# Designing a minibinder against YtrA, one side chain at a time

How do you grip a surface that is greasy in the middle and charged around the edges? The site here, on the HTH-type transcriptional repressor YtrA from Planctomycetaceae, is a largely helical patch where methionines lie among arginines and lysines. A binder has to cover the nonpolar atoms while leaving the charged groups access to water or a suitable partner.

The target sequence: MQRDSLQFQVSPTSGIPIYRQIMDQVRALIAGGKAQPGDVLPSVRQMAADLGVNMMTVSKAYAKLEAEQVVERARGKGMVIAAALPSGSIGQRQDEIRPHLEPGVVRGRQLGLSDGQILDVVKELLRDTNHE

The starting design, an 89-residue minibinder: SAASKRIVNALISKIRSIIEESEHETVNEFLELLIEDLENGQLSADEARRLFRQYIRDAEEEGDEDDPILEHMKELLEFLEALMEAEAQ

Computed backbone of the complex, before any changes:
Amino acid sequence: MQRDSLQFQVSPTSGIPIYRQIMDQVRALIAGGKAQPGDVLPSVRQMAADLGVNMMTVSKAYAKLEAEQVVERARGKGMVIAAALPSGSIGQRQDEIRPHLEPGVVRGRQLGLSDGQILDVVKELLRDTNHE
Amino acid sequence: SAASKRIVNALISKIRSIIEESEHETVNEFLELLIEDLENGQLSADEARRLFRQYIRDAEEEGDEDDPILEHMKELLEFLEALMEAEAQ
């Protein structure tokens, strides 16, 4: 299976450190389904060349993603998107989003929405983010 | 020049000693790439000095306490600057 290479870009003037921009883009590609477990990241040298940045910056980004278990080393392949649980178990990942969802549930109840009506909004949000 | 070659060889030896003591494979892979560039002439001792200084300055301004590379860069810069000073005498 061949897929188009993952595309990365950085803005030196954005005020966000370049290594953070790299990390955020990897996370966004995973969240958007464009990068899947086992997909190979560009080598440190290739990424540095593509972005016009030093290898130290790329290596920092990759090492930090590895420490967060977002990526892992794969023998013979280099750095790959980590298998199934980059931020923990399903329960741990659910706990991570809980504080983001809770205010909406609370506000929905204040407005008199039923459980089903609140769930309908979540379903619509899930559909909307999948069509992008 | 003979002095430049001695400096580069000493820097390479220092980087290798860091790799031998480290179990961090991802950082060690980066350090091996640095050695390759020094060996191939793609990176001079002066260029390495400037890159290490710039990296350290940026990392300290960012305040990243979990930077896995920063302490190695500080160690290498200190070693390199001492060596360059010694060769200038």

All structures and effects described here are computed, with predicted complexes judged at their interface, and nothing has been measured. Each trial makes one change to the parent, meaning the best design so far.

## Trial 1: L33M

The binder's L33, in helix 2, rests against the target's V44 and M55, and its backbone hydrogen-bonds to the target's R45. If you make L33M, predicted binding goes down. Methionine reaches all three residues, but the backbone hydrogen bond disappears. Leucine's shape may be what seats the helix at the right distance, and it stays.

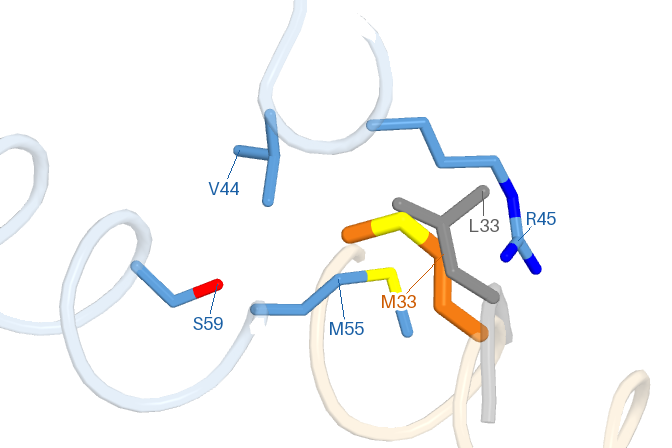
L33M beside the target's V44, R45, M55 and S59, with the old side chain gray, the new one orange and target residues blue. In every panel, a dashed line is a polar contact in that particular model; only those that persist from model to model count as bonds in the text.

## Trial 2: E62A

E62, in binder helix 3, lies against the target's P17 and Y19 and forms a salt bridge with its K60. The modelled effect of E62A on binding is detrimental. Alanine only grazes P17. The binder's D64 picks up a hydrogen bond to Y19, but this apparently cannot replace glutamate's reach and charge, so E62 is kept.

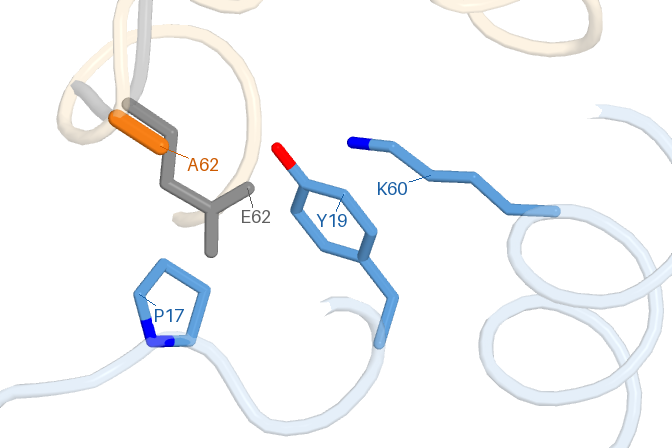
E62A with the target's P17, Y19 and K60.

## Trial 3: I69F

I69, in binder helix 4, touches the target's S59 and K60. As long as I69F is included, the binder is predicted to outbind the parent. The ring keeps those neighbors and extends to the target's A63, while the binder's E62 gains a hydrogen bond to the target's Y19. Some packing by the binder's L51, D64 and P68 is lost, but a broad, flat side chain probably covers this stretch of helix better. I69F joins the parent.

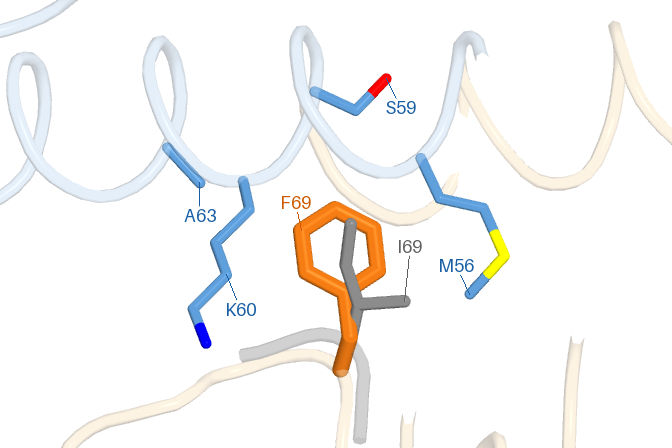
I69F with the target's M56, S59, K60 and A63.

## Trial 4: D37E

D37, in binder helix 2, forms a salt bridge with the target's R45. Once D37E is in the sequence, predicted affinity is much lower. Glutamate keeps the bridge and even reaches the target's M55, yet the binder's L33 loses both its packing and its backbone hydrogen bond with R45. The E62 hydrogen bond goes too. A longer side chain seems to disturb the arrangement around the arginine, even with the same charge. D37 stays.

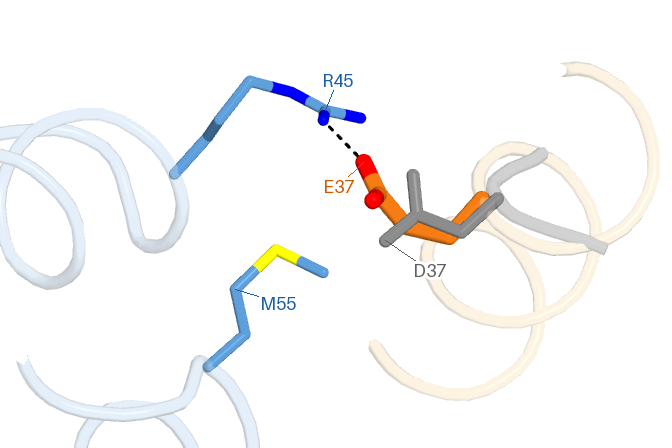
D37E with the target's R45 and M55.

## Trial 5: D58Q

D58, in binder helix 3, has no lasting contact with the target. If you make D58Q, computed binding stays about where it was. Glutamine finds no partner either. The hydrogen bond from the binder's E62 to the target's Y19 drops out, suggesting that this bond alone matters little. The parent is unchanged.

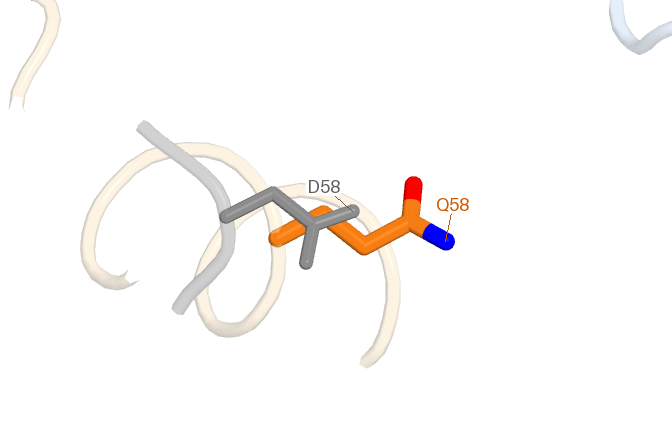
D58Q, with no target residue near enough to draw.

## Trial 6: E25M

E25, in binder helix 2, leans on the target's R73 and pairs with its charge. The predicted effect of E25M is neutral. Methionine only brushes R73, while the binder's L51 gains contact with the target's N54 and M56. Either that offsets the loss or the salt bridge is worth little, perhaps because the binder's E29 also pairs with R73. The change is not adopted.

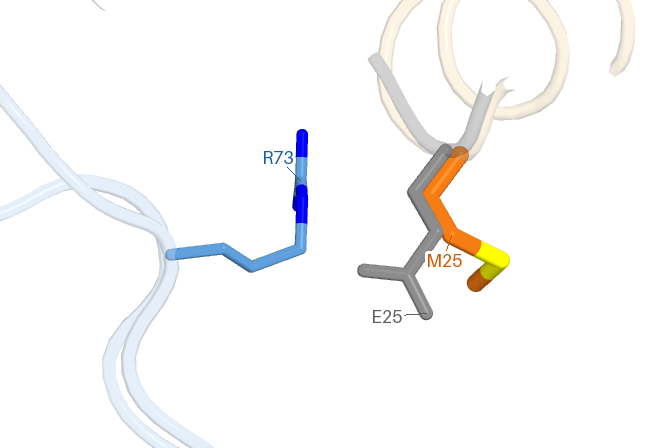
E25M with the target's R73.

## Trial 7: E36Y

E36, in binder helix 2, is another salt-bridge partner of the target's R45. With E36Y included, the binder is expected to underperform the parent. Tyrosine hardly reaches R45, and the binder's L33 again loses its packing and hydrogen bond there. An aromatic ring can stack against arginine, but here the acid appears to hold it better. E36 remains.

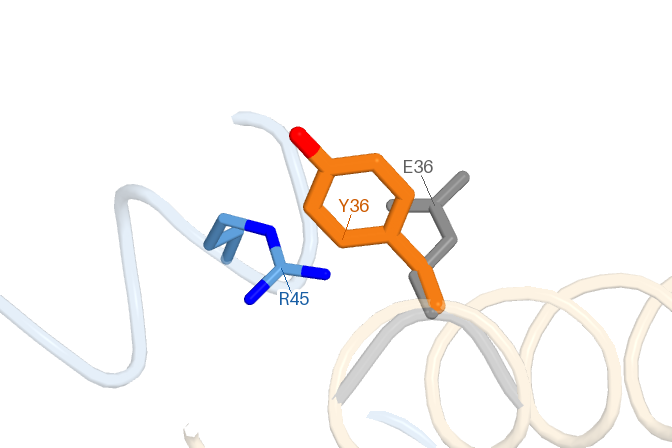
E36Y with the target's R45.

## Trial 8: H24W

H24, in the binder loop before helix 2, makes only glancing contact with the target's A63 and E66. Once H24W is in place, modelled affinity is lower. Tryptophan settles against the target's A63 and A67 and hydrogen-bonds to E66. However, the binder's T26 loses its hydrogen bond to the target's R73 and its contact with M79. The bulky ring may gain its foothold at the expense of a more useful neighbor, so H24 is retained.

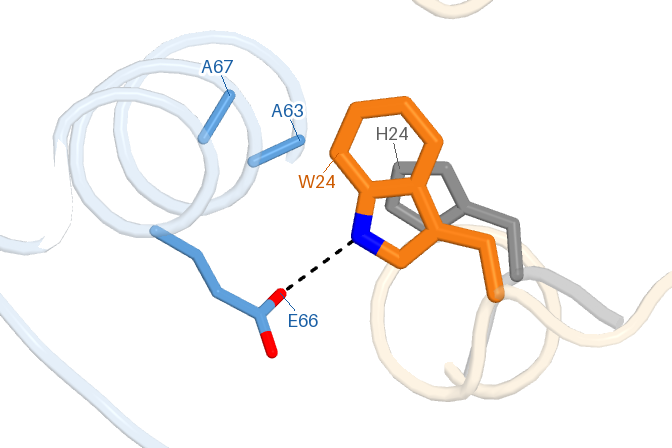
H24W with the target's A63, E66 and A67.

## Trial 9: Y55H

Y55, in binder helix 3, lies against the target's M56 and K60. If you make Y55H, predicted binding goes up. Histidine touches M56 alone. Farther off, the binder's E29 gains packing against the target's R73, and E25 loses its salt bridge there. These contacts do not readily explain the gain, though a smaller ring might ease crowding near K60. Y55H is carried forward alongside I69F.

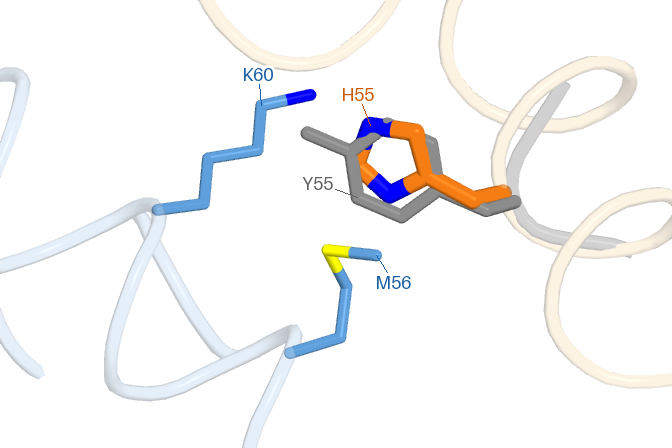
Y55H with the target's M56 and K60, the old binder laid onto the new pose.

## Trial 10: D64N

D64, in the binder loop between helices 3 and 4, forms salt bridges with the target's K60 and K64. The computed effect of D64N is strongly detrimental. Asparagine is nearly the same size but uncharged, and it keeps only a faint contact with K64. That points to negative charge as the thing these lysines need. D64 stays.

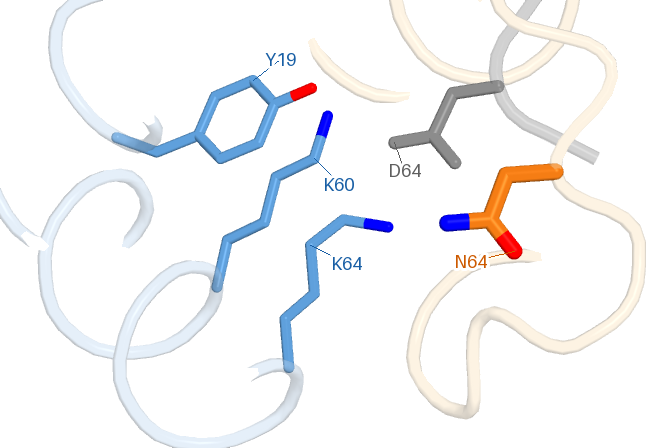
D64N with the target's Y19, K60 and K64.

## Trial 11: L33I

In the current parent, L33 nestles against the target's V44, R45 and M55, with its backbone still bonded to R45. As long as L33I is included, the binder is predicted to fall short of the parent. Isoleucine keeps V44 and M55 but lets go of R45. Both it and methionine are nonpolar, and both lose the backbone bond, so the position probably depends on leucine's particular shape. Leucine is kept.

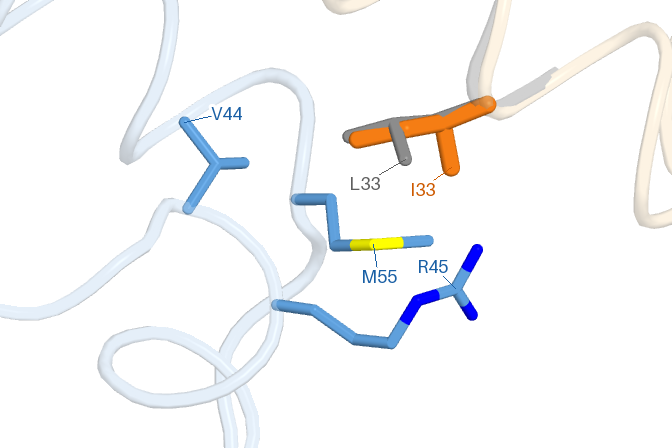
L33I with the target's V44, R45 and M55.

## Trial 12: R57E

R57, in binder helix 3, makes no consistent contact with the target. Once R57E is in the sequence, expected affinity is essentially unchanged. Glutamate also stays clear, although the binder's E25 regains its bridge to the target's R73. Added negative charge seems to do little without a partner in reach, and the parent stands.

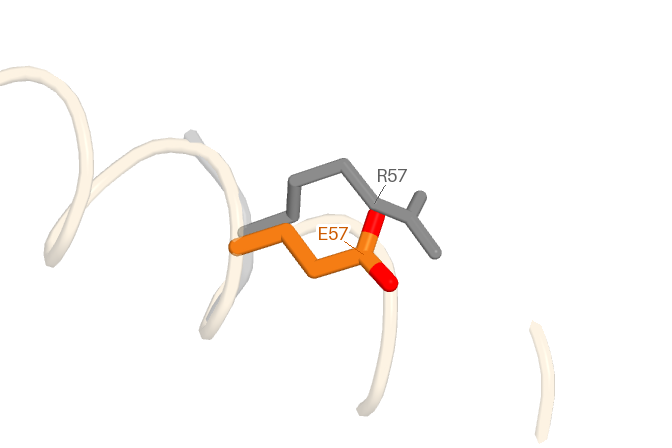
R57E, with no target residue close enough to show.

## Trial 13: L51F

L51, in binder helix 3, touches the target's N54. If you make L51F, modelled binding goes down. Phenylalanine touches the same residue and gains nothing else, so the contacts leave the drop unexplained. The ring may simply fit poorly beside this polar loop residue. L51 remains.

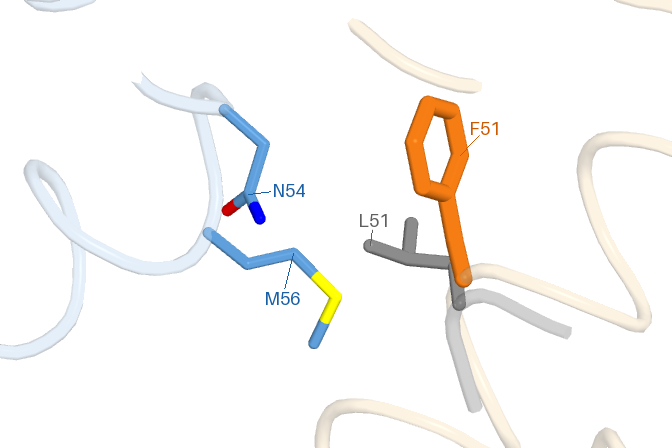
L51F with the target's N54 and M56.

## Trial 14: D58Q

The binder's D58 still sits clear of the target, now in a parent carrying Y55H. The predicted effect of D58Q is neutral here as well. Glutamine again makes no lasting contact, and the binder's E29 loses its packing against the target's R73 at no evident cost. The change is left out.

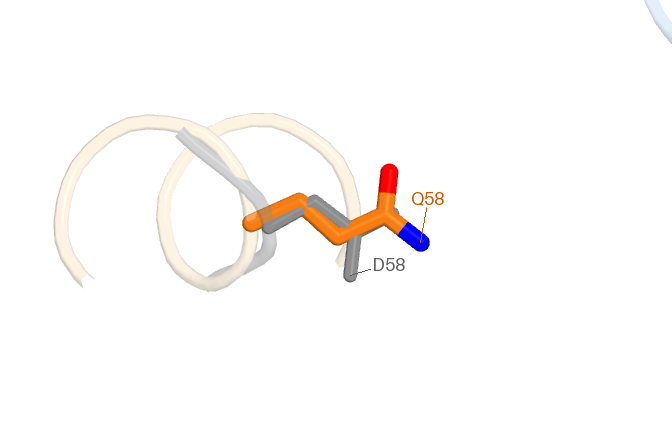
D58Q, without any target residue in drawing range.

## Trial 15: V8I

V8 lies in binder helix 1, off the interface. With V8I included, the binder is expected to track the parent closely. Isoleucine does not engage the target either, which probably explains the indifference. At the target's R73, the binder's E25 bridge returns and the E29 packing fades. The parent keeps its valine.

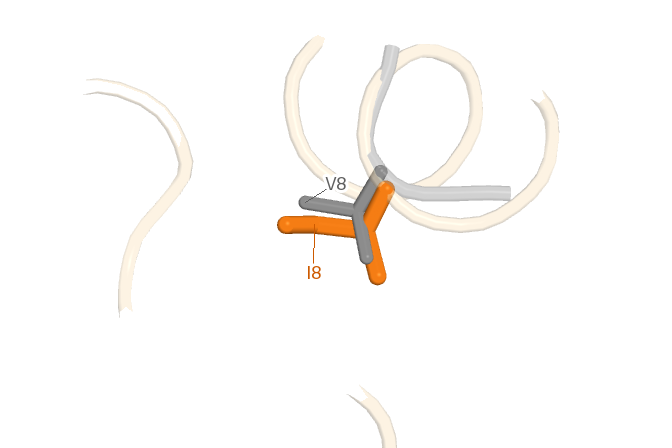
V8I, with no target residue nearby to draw.

## Trial 16: D37R

The binder's D37 still pairs with the target's R45. Once D37R is in the sequence, predicted affinity is far lower. Arginine touches the target's M55, but the salt bridge is gone, along with the hold of the binder's L33 on R45. Charge repulsion is a likely contributor. Since glutamate also fares badly, the position appears to need a side chain that is both short and acidic. D37 is retained.

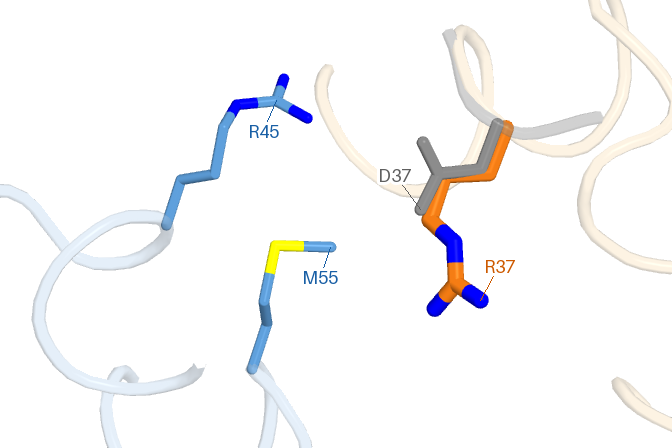
D37R with the target's R45 and M55.

## The resulting design

The best design overall is the starting sequence with I69F+Y55H. It is predicted to bind far better than the start, and its interface is modelled with confidence.

Its sequence: SAASKRIVNALISKIRSIIEESEHETVNEFLELLIEDLENGQLSADEARRLFRQHIRDAEEEGDEDDPFLEHMKELLEFLEALMEAEAQ

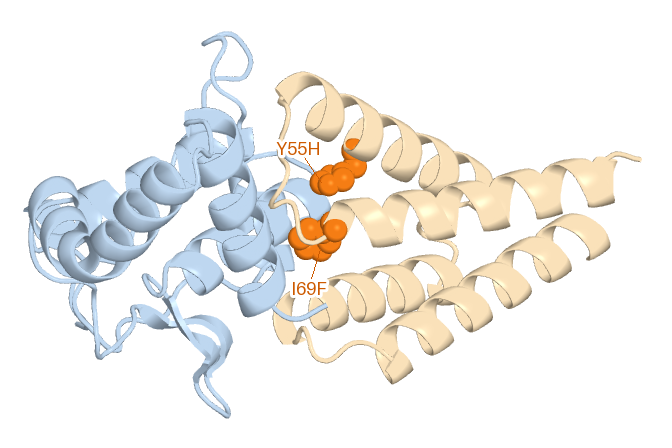
The whole final complex, with the target pale blue, the binder pale orange and the changed side chains as orange spheres.

## What YtrA wants from a binder

The predictions favor acids placed precisely against the target's basic residues. Its R45 is best served by the binder's E36 and short D37, with leucine at 33 supplying packing and a backbone hydrogen bond. Its K60 and K64 call for the charge of binder D64, and glutamate at binder position 62 suits the edge formed by the target's P17 and Y19.

Along the target helix carrying M56, S59 and K60, the models prefer phenylalanine at binder position 69 and histidine over tyrosine at 55. The binder's F30 and M73 also cover the methionine patch, D67 pairs with the target's K60, and T26 and E29 hold its R73, though these positions go untested. Binder positions 8, 25, 57 and 58 tolerate the changes tried.

The predictions argue against lengthening D37, neutralizing D64, trimming E62, or putting large rings at binder positions 24, 36 and 51. Above all, they favor preserving the arrangement around the target's R45: every change that breaks its bond to the backbone of binder residue 33 lowers predicted binding, even when it adds contact elsewhere.